# Side-chain chemistry of a minibinder for a halobacterial luciferase domain-containing protein

The site on this luciferase domain-containing protein from Halobacteria posed a problem of mixed chemistry. Across its strands, loops and neighbouring helices, aromatic and aliphatic side chains lay among histidines and charges of both signs. A binder had to cover the nonpolar surface without stranding a charged group or bringing like charges together. All structures and outcomes described here were computed, and none was measured in an experiment.

Target sequence: MFRPYVENSYPGFPRLGIRMASIEDEVSAWPGIAAEPHRFNGREFTLGAREVGHVHGERLLDIPFAKRIRDVLVEEGEAQEHHVIPESGWISFRIEGDADREHAVWLLRLSYLYNVAILNNQGAADGELDTIDVEQEVASMDLNEDLSAVFDSLRTSQ

Starting binder sequence: MLSEEWKEIAKYLKKLRKKFENTNPEAVEIADFLISLIRRVEDEEEDPEDIEKLLKKLIKKIKQ

The binder was a 64-residue minibinder of three helices, with the second helix and the loop after it supplying most of the initial interface. In each trial a script mutated the best design so far, termed the parent sequence, and the variant was compared with that parent. All mutations were in the binder.

## Trial 1. R40F

In silico, the affinity of the R40F variant declined sharply relative to the parent sequence. Binder R40, on helix 2, had rested against target P64 and hydrogen-bonded to the backbone of target F65. Phenylalanine could not donate that bond, which may explain why the variant had no reliable placement on the target.

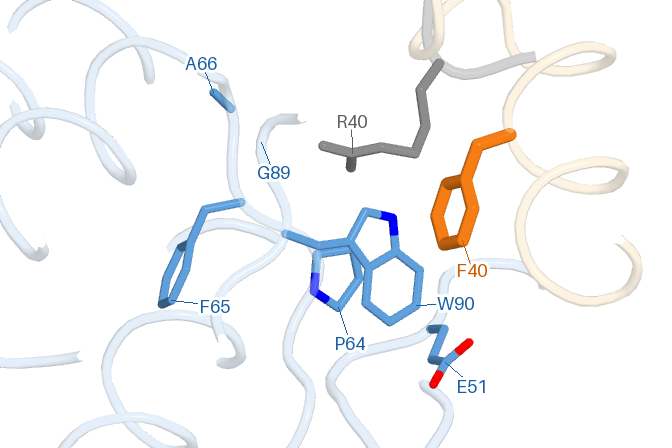
R40F (old side chain gray, new one orange) is shown with target residues in blue, including P64, F65 and W90. The close-ups each come from a single predicted structure, whose polar contacts are dashed; some don't hold up in repeat predictions, and the text doesn't count them.

## Trial 2. E29Y+E45T

The effect of E29Y+E45T was to lower predicted affinity. Binder E29, on helix 2, had hydrogen-bonded to target H38, paired with R39 and touched F40. In the loop, binder E45 had formed a salt bridge with target R50 and a main-chain hydrogen bond with K67. The binding mode became uncertain, plausibly because both mutations removed acids facing arginines.

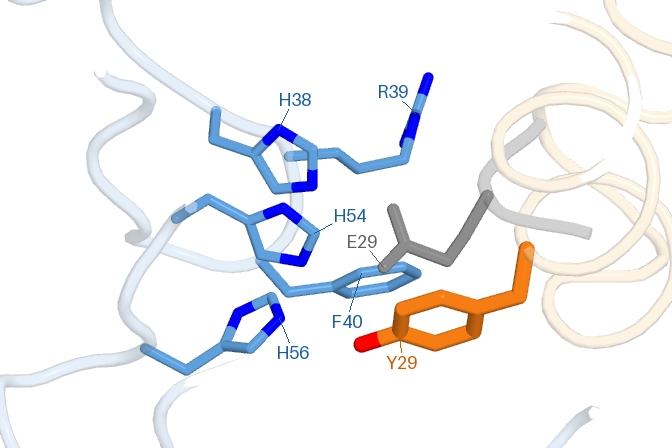
E29Y is shown with target H38, R39, F40, H54 and H56.

## Trial 3. R17Y

R17Y marked a large regression from the parent sequence in predicted affinity. Binder R17, on helix 1, had been close to the like charge of target R39, so a neutral replacement might have seemed helpful. Instead, the variant could not be positioned with confidence, a result the contacts did not explain.

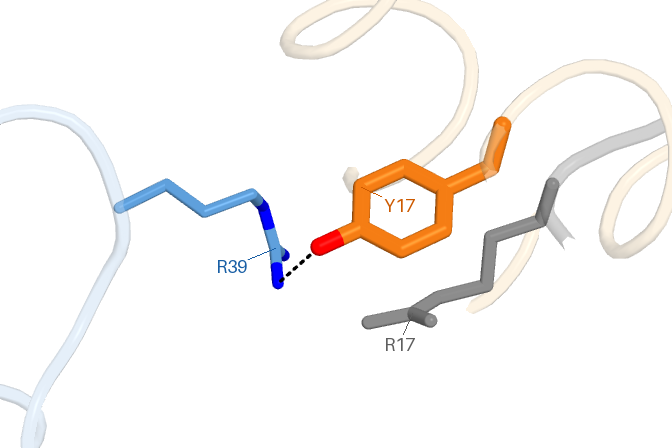
R17Y is shown beside target R39.

## Trial 4. R40S+L54Y

Computed affinity fell steeply with R40S+L54Y. Serine was probably too short to reach the target F65 backbone as binder R40 had, while tyrosine added bulk on helix 3, where binder L54 had only grazed target I85 and E87. No dependable complex emerged, and the two effects could not be separated.

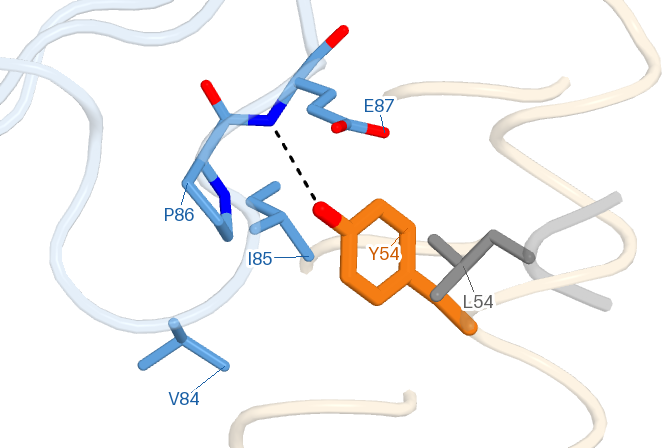
L54Y is shown with target V84, I85, P86 and E87.

## Trial 5. E45T

E45T alone lowered predicted affinity and left the binding mode unresolved. Threonine could in principle keep the main-chain hydrogen bond to target K67, but it had neither the charge nor the reach to pair with target R50. This mutation was thus sufficient for a decline like that of trial 2, leaving the role of E29Y unclear.

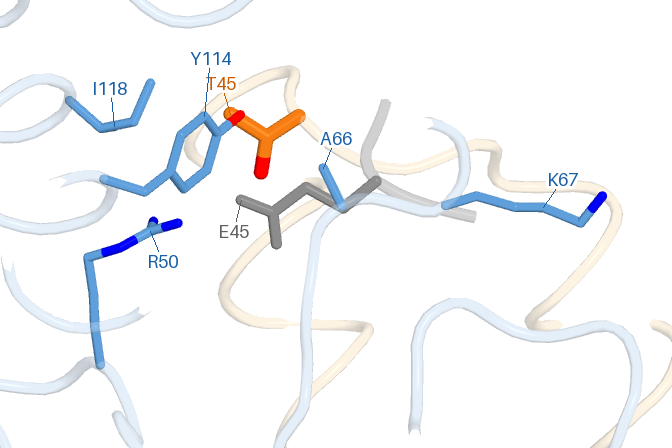
E45T is shown with target residues including R50, K67 and Y114.

## Trial 6. E46R

With E46R, modelled affinity regressed far below that of the parent sequence. Binder E46, in the loop, had lain against target S88 and hydrogen-bonded to the backbone of G89. The variant found no convincing orientation, perhaps because it brought a long, positively charged side chain near target K67.

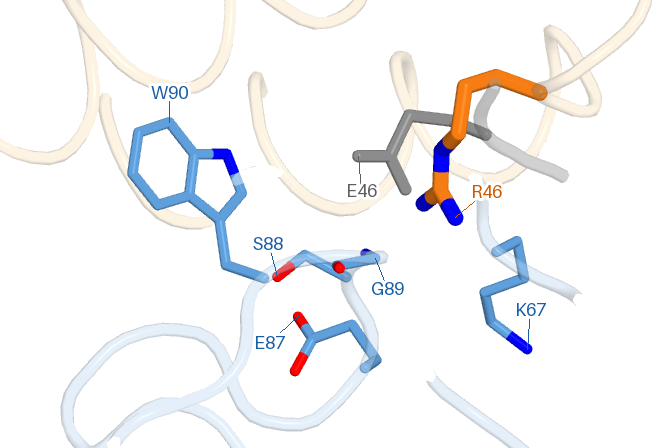
E46R is shown with target residues including K67, S88 and G89.

## Trial 7. S36K

In silico, the affinity of the S36K variant was on par with the parent sequence, which was retained. Binder S36, on helix 2, had scarcely reached target W90, whereas lysine lay against that ring and formed a salt bridge with target E51. The cost of ordering and desolvating a flexible, charged side chain may have cancelled these gains.

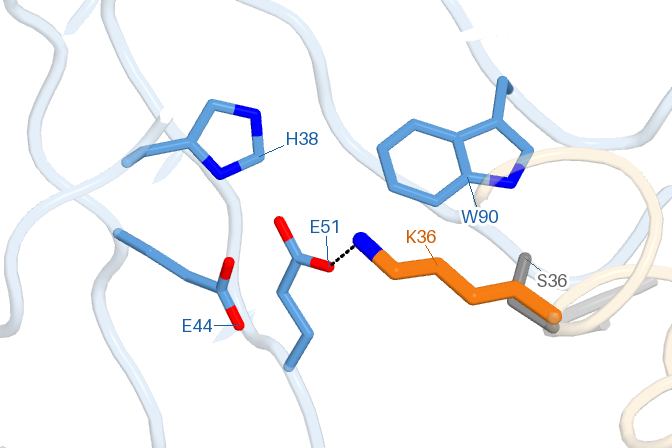
S36K is shown with target H38, E44, E51 and W90.

## Trial 8. P25W+V28Q

P25W+V28Q greatly reduced predicted affinity. Early in helix 2, binder P25 had sat against target F40, and binder V28 against target R39. Both replacements were larger and may have crowded this end of the interface, although the modelled complex was too uncertain to implicate either one.

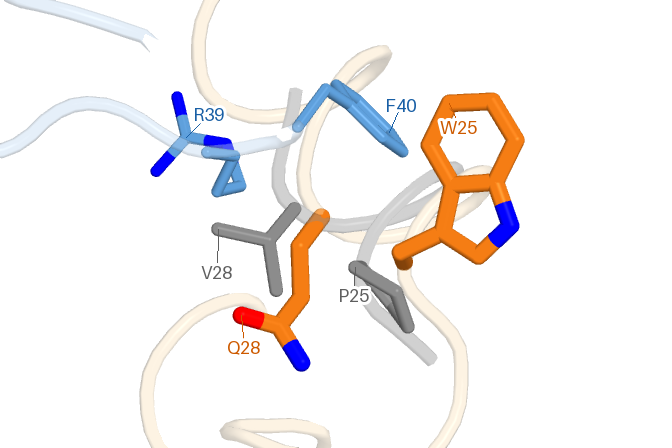
P25W+V28Q is shown with target R39 and F40, the variant laid onto the earlier design's pose.

## Trial 9. L37N

L37N represented a step back from the parent sequence in computed affinity. Binder L37, on helix 2, had contacted I85 and S88 in a target loop. Asparagine offered a polar amide in place of hydrocarbon surface, a likely mismatch beside isoleucine, and the variant lacked a trustworthy placement.

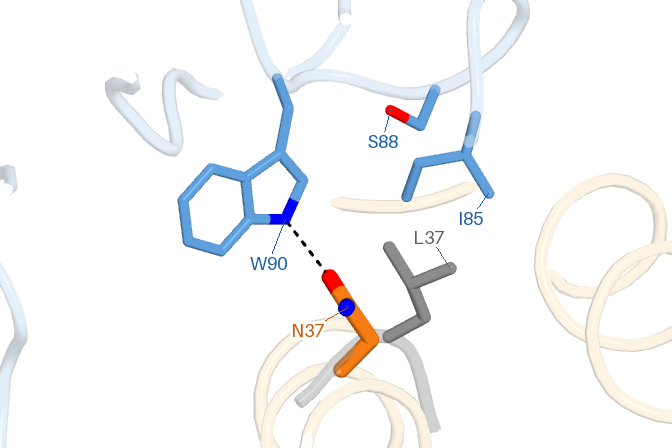
L37N is shown with target I85, S88 and W90.

## Trial 10. R40Q+K57N

The predicted affinity of R40Q+K57N declined markedly, and its orientation was poorly defined. Glutamine could donate hydrogen bonds but was shorter than binder R40 and uncharged. Binder K57, on helix 3, had made only marginal contact with target E87. K57N could not be excluded as a cause, but the losses with phenylalanine, serine and glutamine together suggested a preference for arginine at position 40.

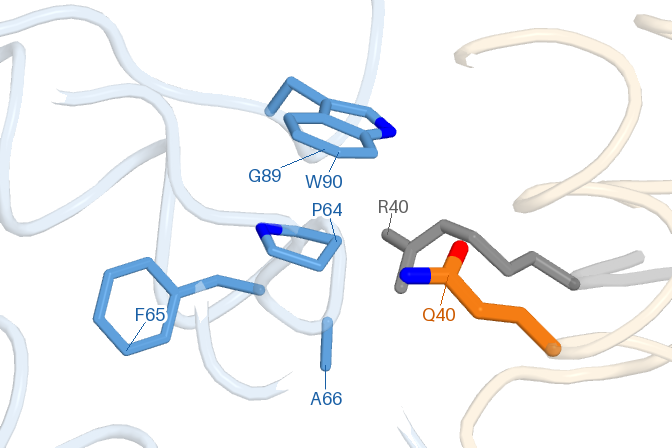
R40Q is shown with target residues including P64, F65 and W90.

## Trial 11. V28A+S36V

The effect of V28A+S36V was to raise predicted affinity, and the variant became the parent sequence. On helix 2, binder A28 kept the contact with target R39, while V36 fitted against target P64 and W90, where serine had only brushed the tryptophan. A compact nonpolar group plausibly suited these rings, though neither mutation was tested alone.

Nearby, binder L37 exchanged target I85 for W90, and binder E46 left target S88. Binder R40 moved its hydrogen bond from the backbone of target F65 to that of P64, also approaching the like charge of R50.

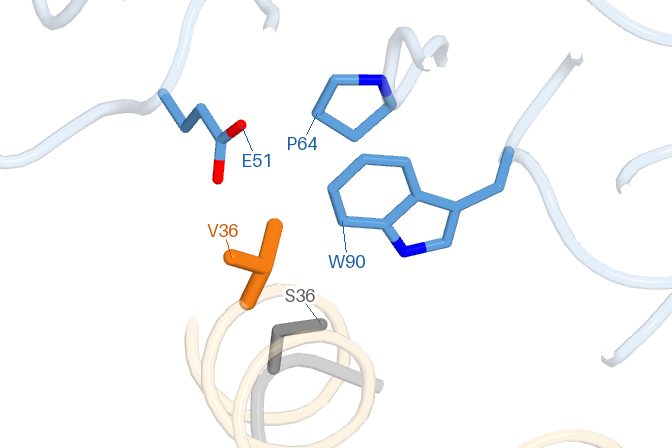
S36V is shown with target E51, P64 and W90.

## Trial 12. A28Q+E45F

A28Q+E45F brought a large regression in modelled affinity. Binder A28 had adjoined target R39, and binder E45 now touched target A66 and Y114 while keeping its bonds to R50 and K67. Phenylalanine removed the acid, and glutamine at position 28 again accompanied an unresolved complex. Either could have been responsible.

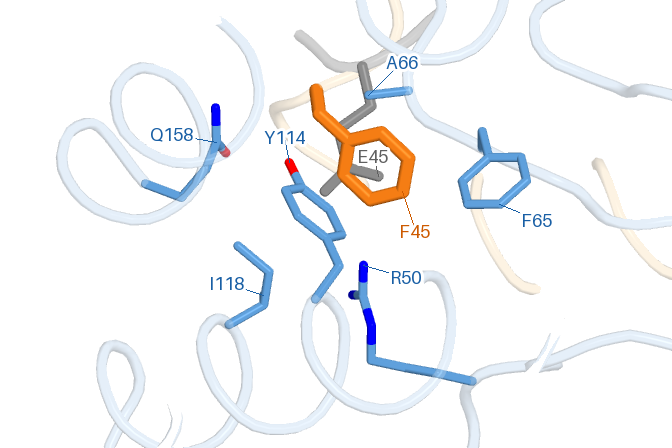
E45F is shown with target residues including R50, A66 and Y114.

## Trial 13. E45Y

In silico, the E45Y variant fell far below the parent sequence in affinity. Tyrosine kept none of the glutamate's contacts and made no lasting ones of its own. Binder E44 took over the pairing with target R50 and the contact with Y114, but binder F33 lost target H54, and binder L37 lost target S88. The disturbance therefore appeared to spread from the loop into helix 2.

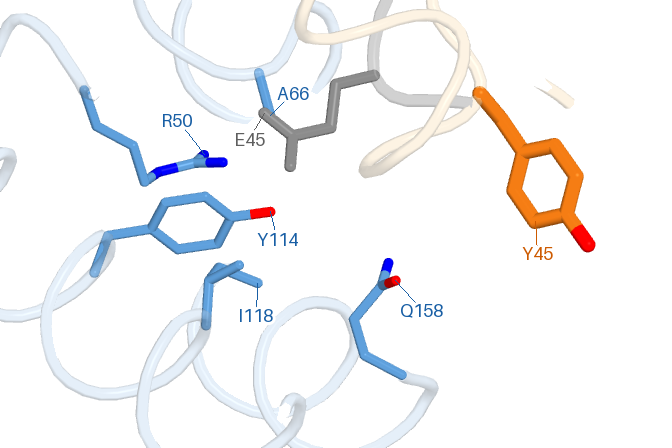
E45Y is shown with target residues including R50, A66 and Y114.

## Trial 14. E45R

E45R lowered predicted affinity substantially. The arginine made no persistent contact with the target, consistent with repulsion by target R50. Binder E44 again paired with R50, and binder D43 gained a hydrogen bond to target Q122, but contacts from helix 2 to target F40, H54 and S88 disappeared. All the replacements at position 45 had removed the acid, their most likely shared defect.

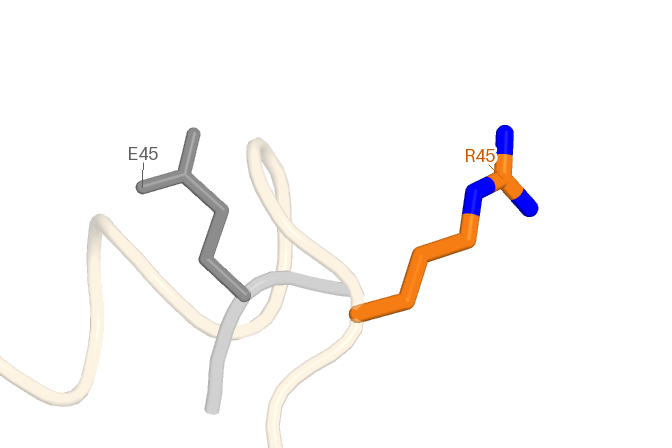
E45R is shown with the old binder laid onto the new pose and no target residue close enough to be drawn.

## Trial 15. D50E+K53H

D50E+K53H was an improvement in computed affinity and was carried forward. Both positions lay on helix 3. Binder D50, paired with target K67 at the start, by now only skimmed target E87, and binder K53 had no stable partner on the target. Neither new residue made a steady contact, so the interface did not explain the gain. Glutamate's greater helix propensity was one possible contribution.

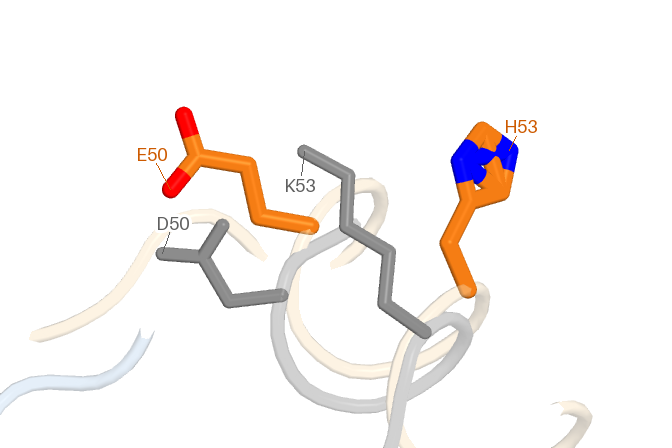
D50E+K53H is shown with the old binder laid onto the new pose and no target residue near enough to be drawn.

## Trial 16. L37F

Modelled affinity dropped sharply with L37F. Binder L37 had nestled against target S88 and W90, whereas phenylalanine held no consistent contact. Binder E21 also lost its salt bridge with target R39, and binder E29 its hydrogen bond to target H38. Taken with L37N, this suggested that the position needed leucine's shape as well as its hydrophobicity.

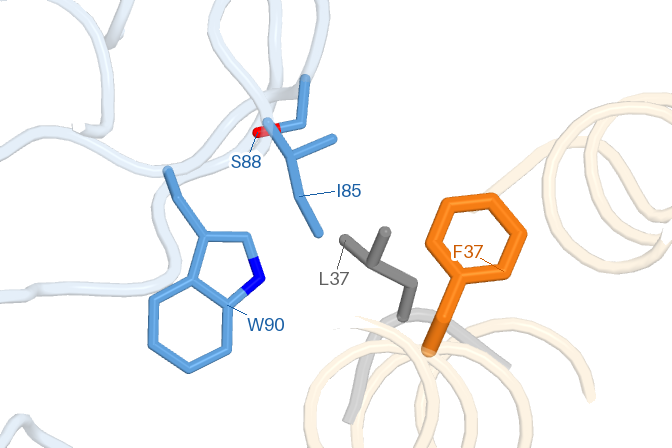
L37F is shown with target I85, S88 and W90.

## Trial 17. L58Y

L58Y raised predicted affinity and entered the parent sequence. On helix 3, binder L58 had contacted target I85. Tyrosine preserved that contact, extended it to target E87 and hydrogen-bonded to the same glutamate. A ring tipped with a hydroxyl appeared well matched to a loop that displayed aliphatic and acidic groups close together.

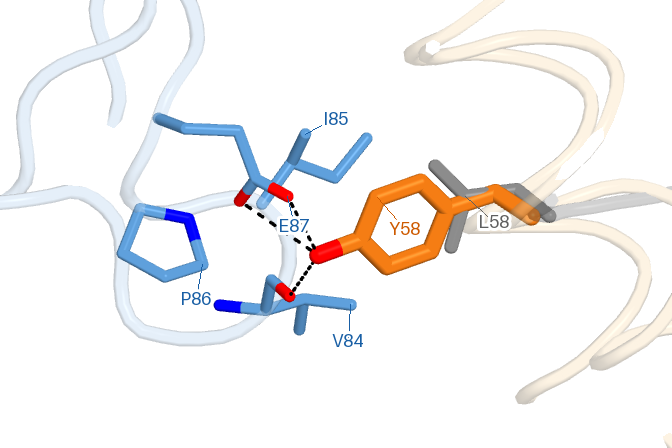
L58Y is shown with target V84, I85, P86 and E87.

## Trial 18. F33L

F33L was a further advance in computed affinity, and it too was adopted. On helix 2, leucine kept the phenylalanine's contacts with target H82, I85 and W90, including the main-chain hydrogen bond to W90, but gave up V84. Binder E26 gained contact with target F40, and binder E29 a hydrogen bond to target H54, suggesting that the smaller residue let the helix seat better.

Binder E44 also replaced E45 as the partner of target R50, and E45 lost its contacts with target Y114. The E45 salt bridge itself was therefore dispensable in this arrangement.

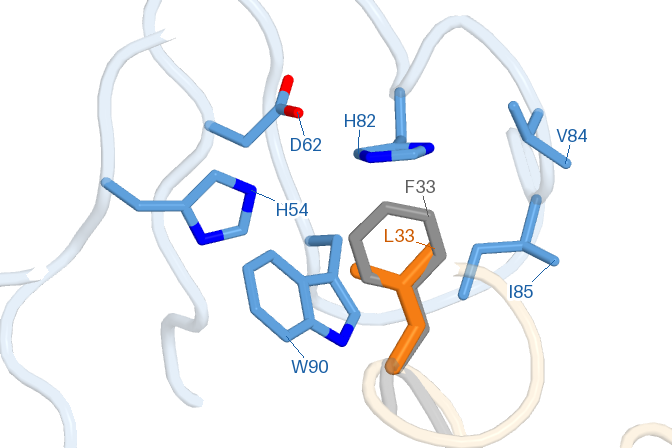
F33L is shown with target residues including H54, H82, I85 and W90.

## Trial 19. E46V+E52K

In silico, the affinity of E46V+E52K was on par with the parent sequence, and the pair was not adopted. Valine lost the hydrogen bond from binder E46 to the backbone of target K67, while position 52, on helix 3, stayed clear of the target. Binder E45 reclaimed target R50 and Y114 from E44, perhaps in compensation. This tolerance hinted that the earlier E46R penalty arose from the added arginine more than the missing glutamate.

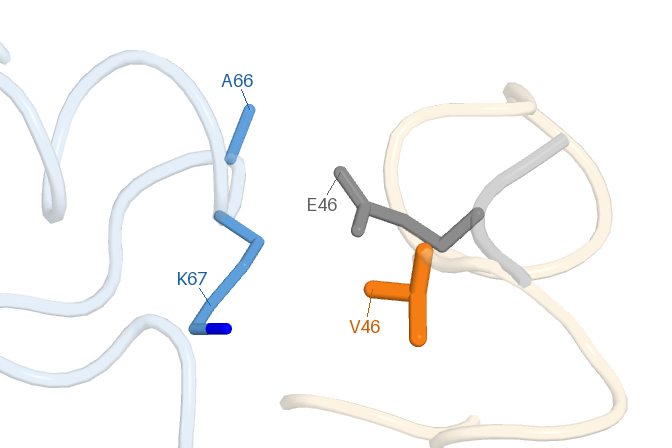
E46V is shown with target A66 and K67.

## The resulting design and the preferences of the site

The best design was that of trial 18, carrying V28A+F33L+S36V+D50E+K53H+L58Y. Its predicted affinity far exceeded that of the starting design, and its interface was modelled with confidence.

Final binder sequence: MLSEEWKEIAKYLKKLRKKFENTNPEAAEIADLLIVLIRRVEDEEEDPEEIEHLLKKYIKKIKQ

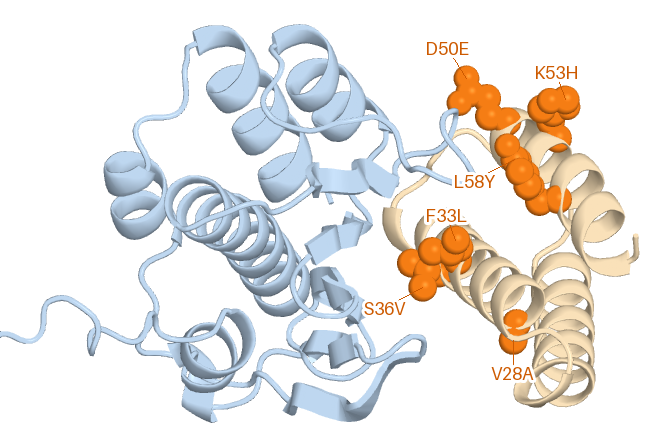
The final complex is shown with the target in pale blue, the binder in pale orange and the side chains that differ from the start as orange spheres.

The predictions favored a core of moderately sized aliphatic residues on helix 2, with binder L33, V36 and L37 surrounding target W90 and reaching H82, I85, P64 and S88. Leucine was preferred to phenylalanine at both 33 and 37. Beside this core, they favored arginine at binder position 40, bonded to the target backbone at P64, and tyrosine at 58, engaging target V84, I85 and E87.

At the flanks, the favored designs met the target's arginines with acids. Binder E21, E29 and D32 paired with target R39, and binder D43 and E44 with target R50. Compact residues at binder positions 25 and 28 lay against target F40 and R39, although the evidence there came only from paired mutations.

The predictions disfavored a polar amide or an aromatic ring at binder position 37, arginine at 46, and every replacement tried for R17, R40 and E45. They supported keeping R17 and E45 even though neither made an evidently favorable target contact in the final complex.